# Nanobody edits against a DUF3846 domain-containing protein

Target, a DUF3846 domain-containing protein from Actinomycetes: MANAILITPTGDVTEEQVNGLEDFQQHVGGYVEALSSDDGDHTIWLNEEGKIAGLPVNSKGHRIVHELTILAPDDVIVGPVLITGDLADDGETYLPPTKALRERLGLDD

Starting nanobody, numbered sequentially along the chain: QLQLVESGGGLVQAGGSMRLSCAASRNIKGFIVGWHRQAPGKQRELVAKIVRTGTDYADSVKGRFTISRDNTKNTVYLQMNSLKVEDTAVYYCAAGLLFVEHEYWGQGTQVTVSS

The two are predicted to dock like this:
Amino acid sequence: MANAILITPTGDVTEEQVNGLEDFQQHVGGYVEALSSDDGDHTIWLNEEGKIAGLPVNSKGHRIVHELTILAPDDVIVGPVLITGDLADDGETYLPPTKALRERLGLDD
Amino acid sequence: QLQLVESGGGLVQAGGSMRLSCAASRNIKGFIVGWHRQAPGKQRELVAKIVRTGTDYADSVKGRFTISRDNTKNTVYLQMNSLKVEDTAVYYCAAGLLFVEHEYWGQGTQVTVSS
Repeated sequence: MANAILITPTGDVTEEQVNGLEDFQQHVGGYVEALSSDDGDHTIWLNEEGKIAGLPVNSKGHRIVHELTILAPDDVIVGPVLITGDLADDGETYLPPTKALRERLGLDD
Repeated sequence: QLQLVESGGGLVQAGGSMRLSCAASRNIKGFIVGWHRQAPGKQRELVAKIVRTGTDYADSVKGRFTISRDNTKNTVYLQMNSLKVEDTAVYYCAAGLLFVEHEYWGQGTQVTVSS
């Protein structure tokens, strides 16, 4: 069952199943950094070294992240954007993104 | 960009109670939040941790300390009962996300338990 949404720099939106640190790293293409949404319902995963590595700007990802949390005015989102829901009760996994976010991104199942 | 500020520390007699607060600059719902302490001459130790619905405690404080959170106030609490001289330490609040090594730390608040 998919528990994450991936937004690529080309604007593609896919559902993914990610479990454990290695999967998160593979989807973002390196070591991870994360942002928590303002309401705490989502975690946004990014490549920690994406700007240094010269990853492409992710315009759709930037727009979605800005809707979920406050960004510095000059911050830019680069590379793949991976979004999960809240931390699960086990403290080791993440829940799927909310229905509202899935609907915002045109994902119905 | 998470700032944490501890408060509620001070001087208390052994057997007494004290409540510490950790105020966050934003919603911390998705964060793992913990209270740590460092006594003079000792290494910093985790005292209590709260995840979404679960709590965990160091053996030395089980039954005496309770961690809780109020997400509407972006605040995590540590209720400390039956305080002992050994609980004397600087208490720090820390918060982080799973799989992310970086943690945000408060400045600490002194708790002194006198006999």

Every structure and every effect on binding described here is computed by prediction, not measured.

## Trial 1: R52E

Q: The binder's Arg52, in CDR2, forms salt bridges with target Asp86 and Asp89. What does glutamate do here?

A: It comes out behind in the prediction, with no reliable binding pose. Repulsion from the aspartates is the likely cause.

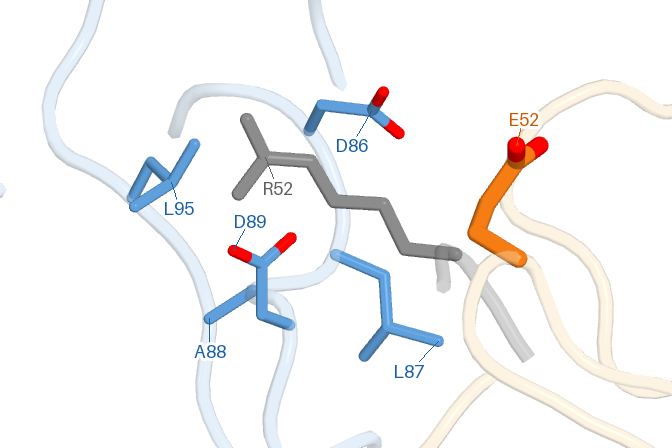
R52E, with the old side chain gray, the new one orange, and target residues including Asp86 and Asp89 blue. Throughout, dashed lines are the polar contacts of just the one model drawn; the text follows the consensus of the predictions, so the two can differ.

## Trial 2: G30A and R52D

Q: CDR1's Gly30 grazes target Gly40, Asp86 and Leu87. What if it becomes alanine while the salt-bridging Arg52 becomes aspartate?

A: The variant is a far poorer predicted binder and cannot be placed confidently. Another acid facing the aspartates is suspect, though this trial cannot separate the edits.

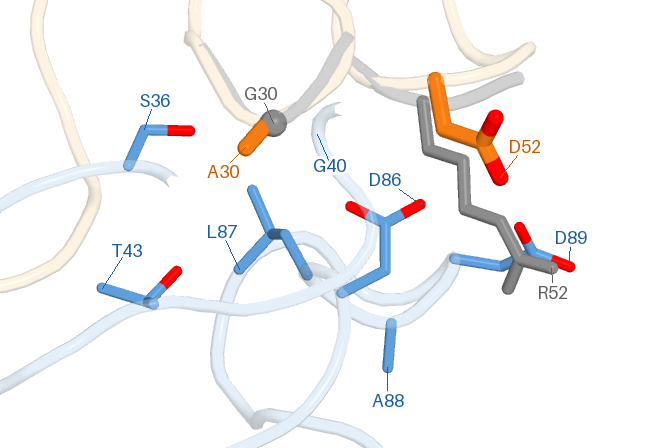
G30A and R52D, overlaid on the parent's pose, near target Gly40, Asp86 and Asp89.

## Trial 3: L98R

Q: Leu98, in CDR3, rests against target Leu87, Glu92 and Tyr94. How does arginine compare?

A: The calculation disfavors it and leaves the pose uncertain. Nonpolar packing probably matters more here than possible attraction to Glu92.

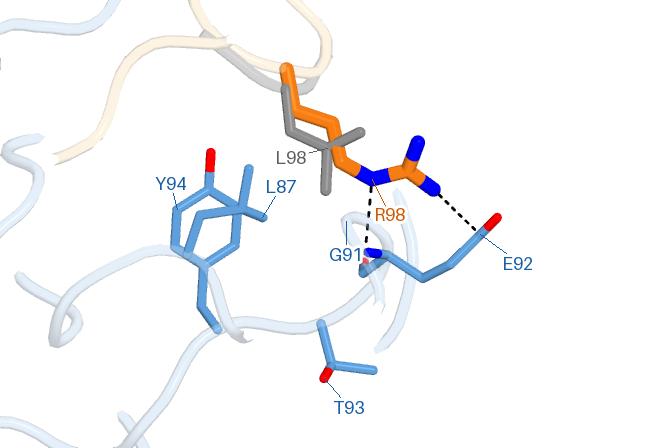
L98R beside target Leu87, Glu92 and Tyr94.

## Trial 4: L97I and F99Y

Q: In CDR3, Leu97 touches target Ala34, and Phe99 nestles against target Gly20, Leu21, Phe24 and Trp45. What follows from isoleucine at 97 and tyrosine at 99?

A: The pair is predicted to destabilize the complex, and no dependable pose emerges. Isoleucine's branching near the backbone or tyrosine's hydroxyl could be responsible.

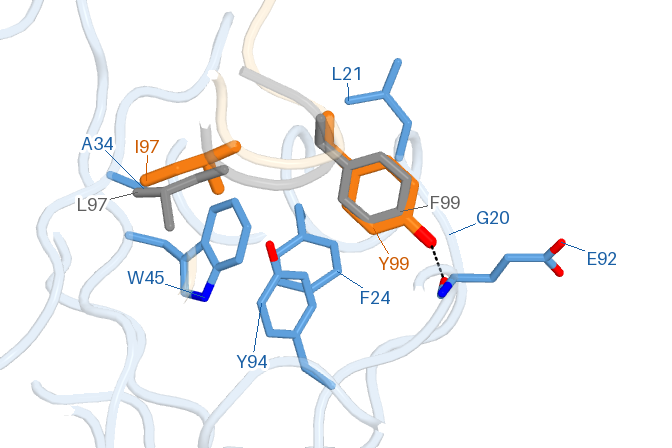
L97I and F99Y near target Phe24, Ala34 and Trp45.

## Trial 5: F31V

Q: CDR1's Phe31 lies against Ser36, on a target strand. How does valine fare?

A: It comes out far behind in the prediction, without a trustworthy pose. Valine may be too short to cover the strand as the ring does.

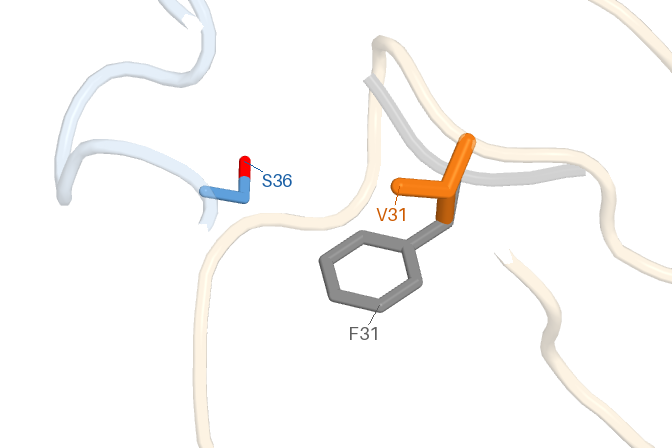
F31V, overlaid on the parent's pose, beside target Ser36.

## Trial 6: L97F and F99M

Q: Binder Leu97 meets target Ala34, and Phe99 meets the target's nonpolar patch around Phe24 and Trp45. What if they become phenylalanine and methionine, respectively?

A: The modelled interface deteriorates sharply, leaving the binder's placement unclear. Crowding at 97, loss of the ring at 99, or both could explain it.

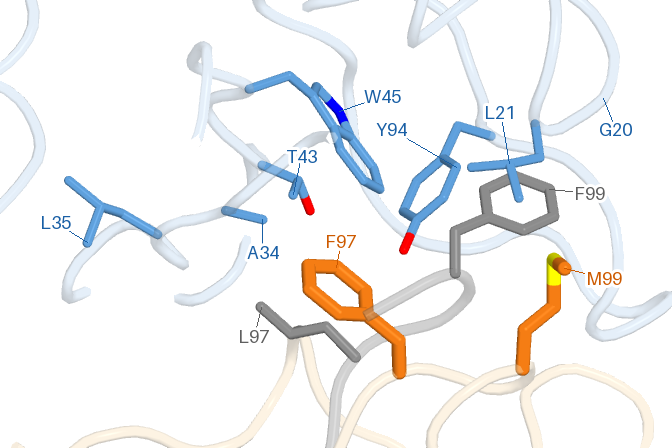
L97F and F99M, overlaid on the parent's pose, near target Leu21, Ala34 and Trp45.

## Trial 7: F99Y and E101R

Q: In CDR3, Phe99 covers that same patch, while Glu101 has no consistent target partner. What do tyrosine at 99 and arginine at 101 do?

A: They give a better predicted binder, which becomes the parent sequence. Tyr99 keeps the patch contacts and adds target Tyr94. Arg101 leans on target Tyr31 and forms a salt bridge with target Glu48. Matching charges plausibly help, but either edit may contribute.

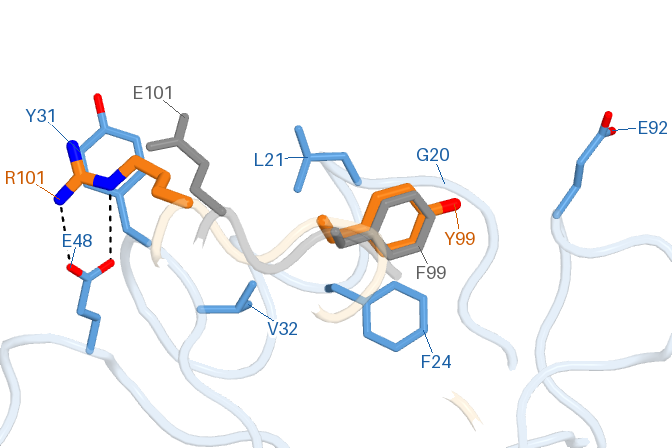
F99Y and E101R near target Phe24, Tyr31 and Glu48.

## Trial 8: R26W

Q: CDR1's Arg26 rests on target Ser36 and hydrogen-bonds to its backbone. What happens with tryptophan?

A: This edit is disfavored by the calculation. Trp26 makes no lasting target contact, perhaps because its rigid ring cannot reproduce arginine's flexible reach.

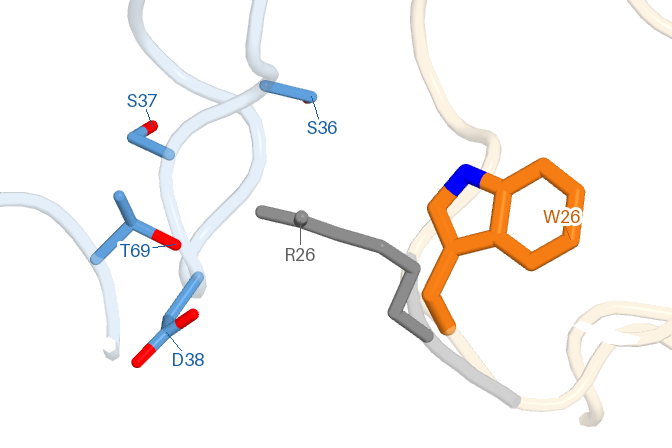
R26W near target Ser36, Ser37 and Asp38.

## Trial 9: Y99L

Q: Binder Tyr99 contacts target Gly20, Leu21, Phe24, Trp45 and Tyr94. How does leucine compare?

A: It is predicted to destabilize the complex greatly, and no convincing pose remains. A smaller side chain probably covers this broad patch less well.

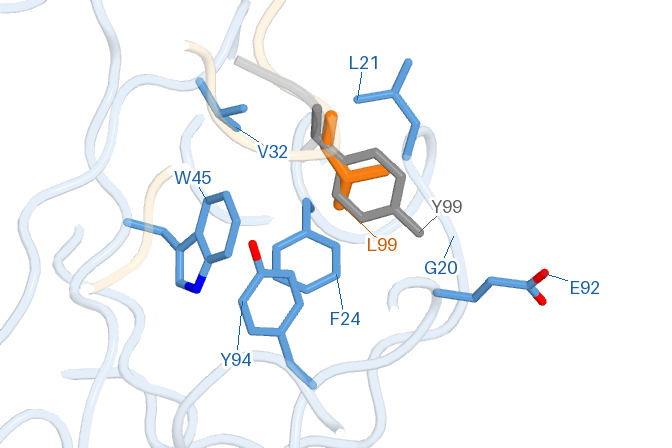
Y99L beside target Leu21, Phe24, Trp45 and Tyr94.

## Trial 10: R26E and N27R

Q: In CDR1, Arg26 and Asn27 hydrogen-bond to the target backbone at Ser36 and Asp38, respectively. What if 26 becomes glutamate and 27 arginine?

A: The modelled interface deteriorates. Arg27 keeps the Asp38 bond, but Glu26 finds no stable partner. Losing Arg26 may be the cost, as in trial 8, though neither edit is isolated.

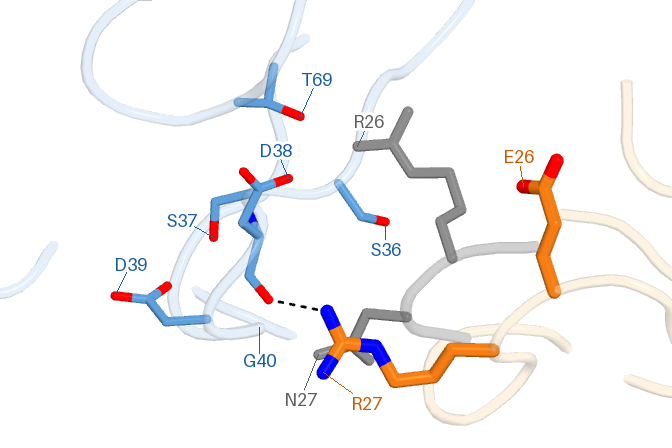
R26E and N27R near target Ser36, Asp38 and Asp39.

## Trial 11: G30A

Q: Binder Gly30 only brushes target Asp86 and Leu87. What does alanine do by itself?

A: The prediction is about level, so the parent sequence stays. Ala30 brushes the same residues, while binder Arg26 loses its bond to the target's Ser36 backbone. This suggests R52D drove the decline in trial 2, although that parent differs.

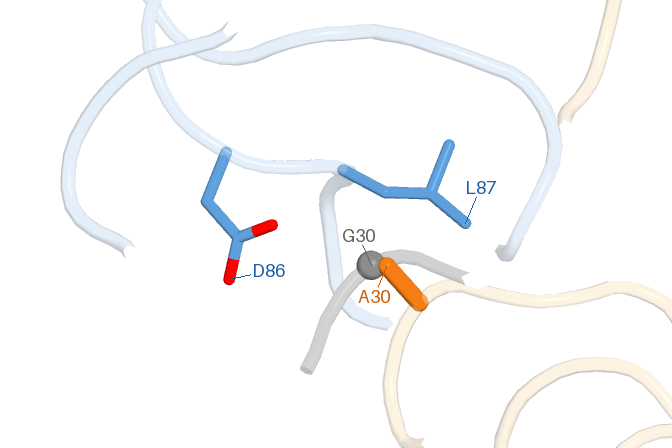
G30A beside target Asp86 and Leu87.

## Trial 12: V100Y

Q: CDR3's Val100 lightly touches Val32, Glu33, Ala34 and Trp45 on the target's strands. How does tyrosine fare?

A: The calculation strongly disfavors it and yields no reliable pose. There is probably too little room for the ring.

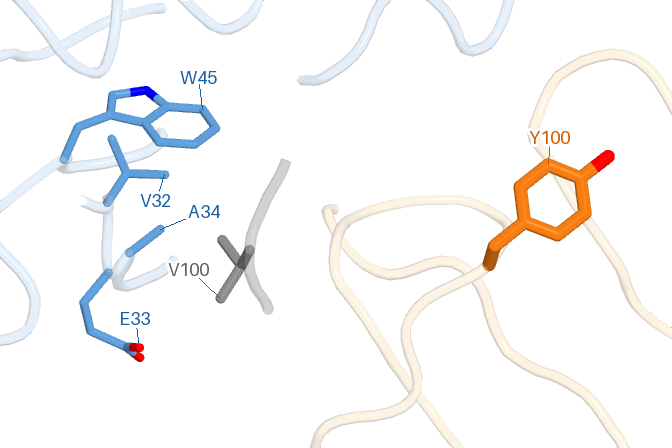
V100Y, overlaid on the parent's pose, near target Val32, Glu33, Ala34 and Trp45.

## Trial 13: R101T

Q: Binder Arg101 lies against target Tyr31 and pairs with target Glu48. What follows from threonine?

A: The result is a much poorer predicted binder with an uncertain pose. Short and neutral, threonine cannot form the salt bridge, which suggests Arg101 contributes to the gain in trial 7.

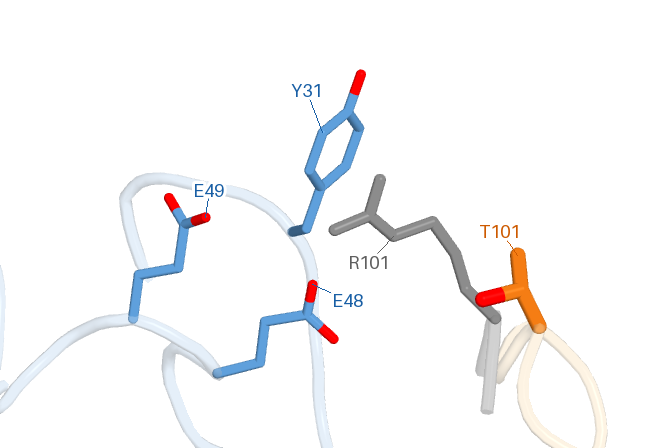
R101T near target Tyr31, Glu48 and Glu49.

## Trial 14: V51Y

Q: Val51, in CDR2, sits against Gly91 in a target loop. What does tyrosine do there?

A: The variant comes out behind in the prediction and lacks a dependable placement. The larger side chain may crowd the loop.

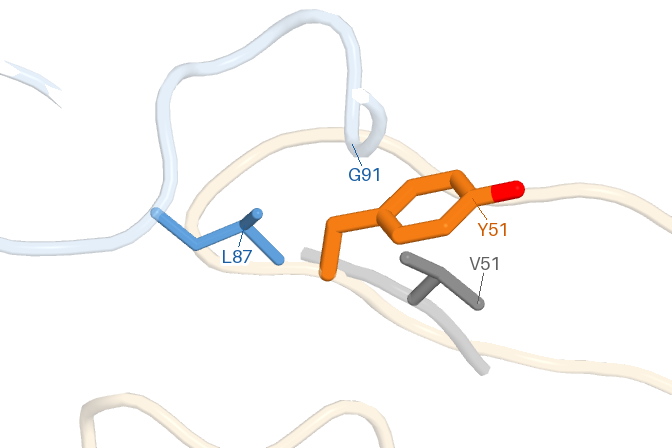
V51Y beside target Leu87 and Gly91.

## Trial 15: V100S

Q: Binder Val100 skims target Val32, Glu33, Ala34 and Trp45. How does serine fare?

A: The modelled interface improves, and V100S joins the parent sequence. Ser100 settles against target Ala34. Elsewhere, binder Gln1 hydrogen-bonds to the backbone of target Ser36, binder Arg26 gains a hydrogen bond to that serine, and binder Leu97 reaches target Leu35. A smaller residue may let CDR3 sit closer, consistent with tyrosine's result.

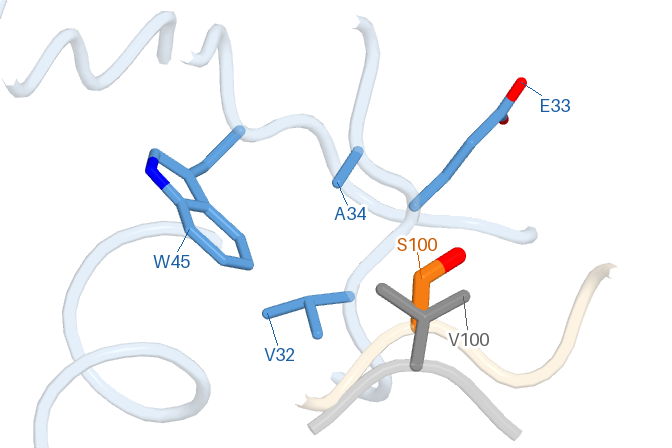
V100S near target Val32, Glu33, Ala34 and Trp45.

## Trial 16: R52K

Q: Binder Arg52 forms salt bridges with target Asp86 and Asp89 and presses against Leu87 and Asp89. How does lysine compare?

A: Lysine comes out ahead in the prediction and is carried forward. It keeps the Asp86 salt bridge but not the one to Asp89, hydrogen-bonds to the Leu87 backbone, and lies along target Leu87, Ala88 and Asp89. Binder Tyr99 loses contact with target Tyr94. The slimmer cation may fit this acidic loop better.

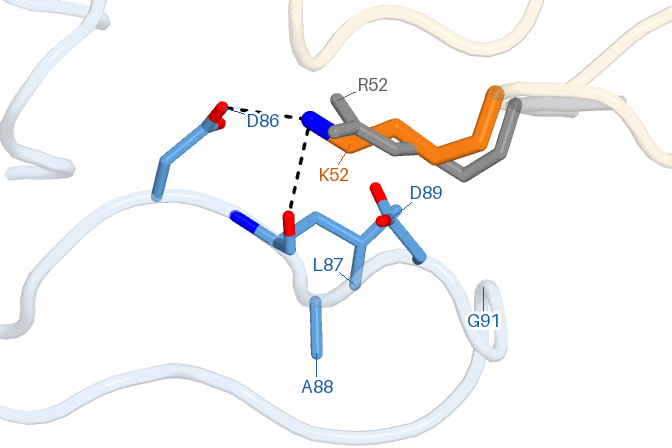
R52K beside target Asp86, Leu87, Ala88 and Asp89.

## Trial 17: Y99L

Q: Binder Tyr99 now touches target Gly20, Leu21, Phe24 and Trp45. What does leucine do in this parent sequence?

A: It makes a poorer predicted binder, though the drop is milder than in trial 9. Leu99 loses Gly20 but keeps the rest, while binder Leu98 gains contact with target Leu87 and a backbone hydrogen bond to target Tyr94. These gains apparently cannot replace the ring's coverage.

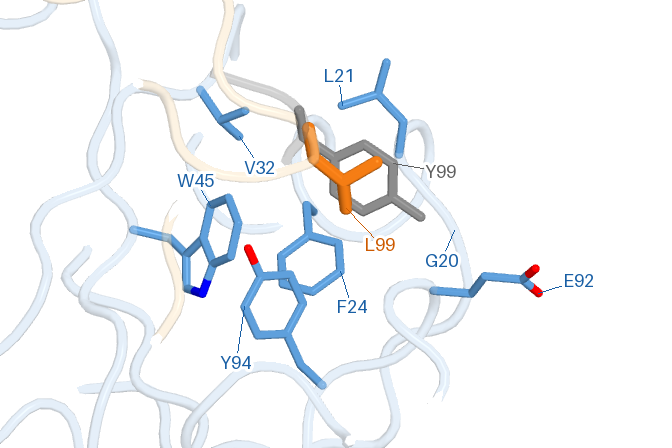
Y99L near target Gly20, Leu21, Phe24 and Trp45.

## Trial 18: K29H

Q: CDR1's Lys29 lies against target Gly40 and Asp86 and forms a salt bridge with target Asp41. What happens with histidine?

A: The edit is predicted to destabilize the complex. His29 trades those contacts for a hydrogen bond to Asp86. Shorter and mostly uncharged, histidine probably suits this acidic surface less well.

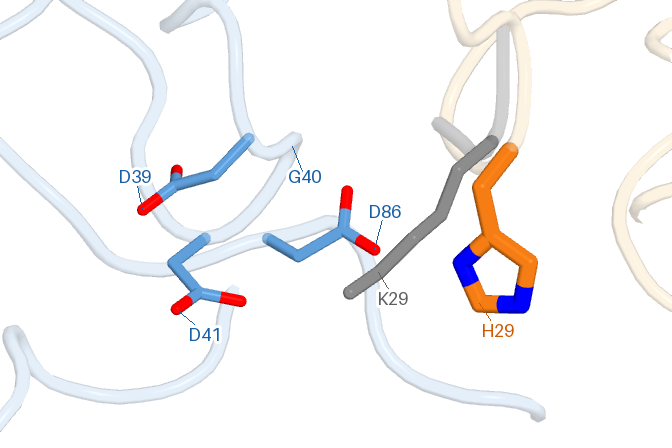
K29H near target Gly40, Asp41 and Asp86.

## F99Y, E101R, V100S and R52K together

The best design, from trial 16, carries these edits. It is a far better predicted binder than the start, with a confidently modelled interface.

Its sequence: QLQLVESGGGLVQAGGSMRLSCAASRNIKGFIVGWHRQAPGKQRELVAKIVKTGTDYADSVKGRFTISRDNTKNTVYLQMNSLKVEDTAVYYCAAGLLYSRHEYWGQGTQVTVSS

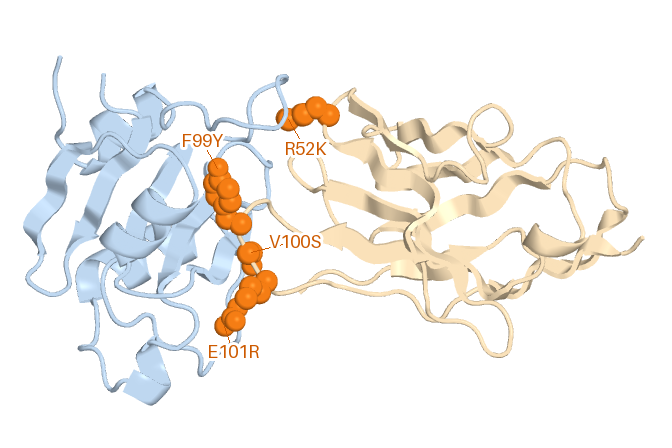
The whole complex, with the target pale blue, the binder pale orange, and the R52K, F99Y, V100S and E101R side chains as orange spheres.

## What this target wants from a binder

The predictions favor long, positive side chains facing the target's acids: binder Lys29 at Asp41, Lys52 at Asp86, and Arg101 at Glu48. Along the target's strand at Ala34 to Ser36, they favor Arg26 for hydrogen bonding and Phe31 for packing. Binder Leu97 also packs there, though it is never edited alone. In CDR3, they prefer nonpolar leucine at 98, a small residue such as serine at 100, and an aromatic ring at 99 over target Leu21, Phe24 and Trp45.

On the binder, the calculations argue against acids at 52, tyrosine's bulk at 51 or 100, arginine at 98, smaller side chains at 31 or 99, and giving up the positive residues at 26, 29 or 101.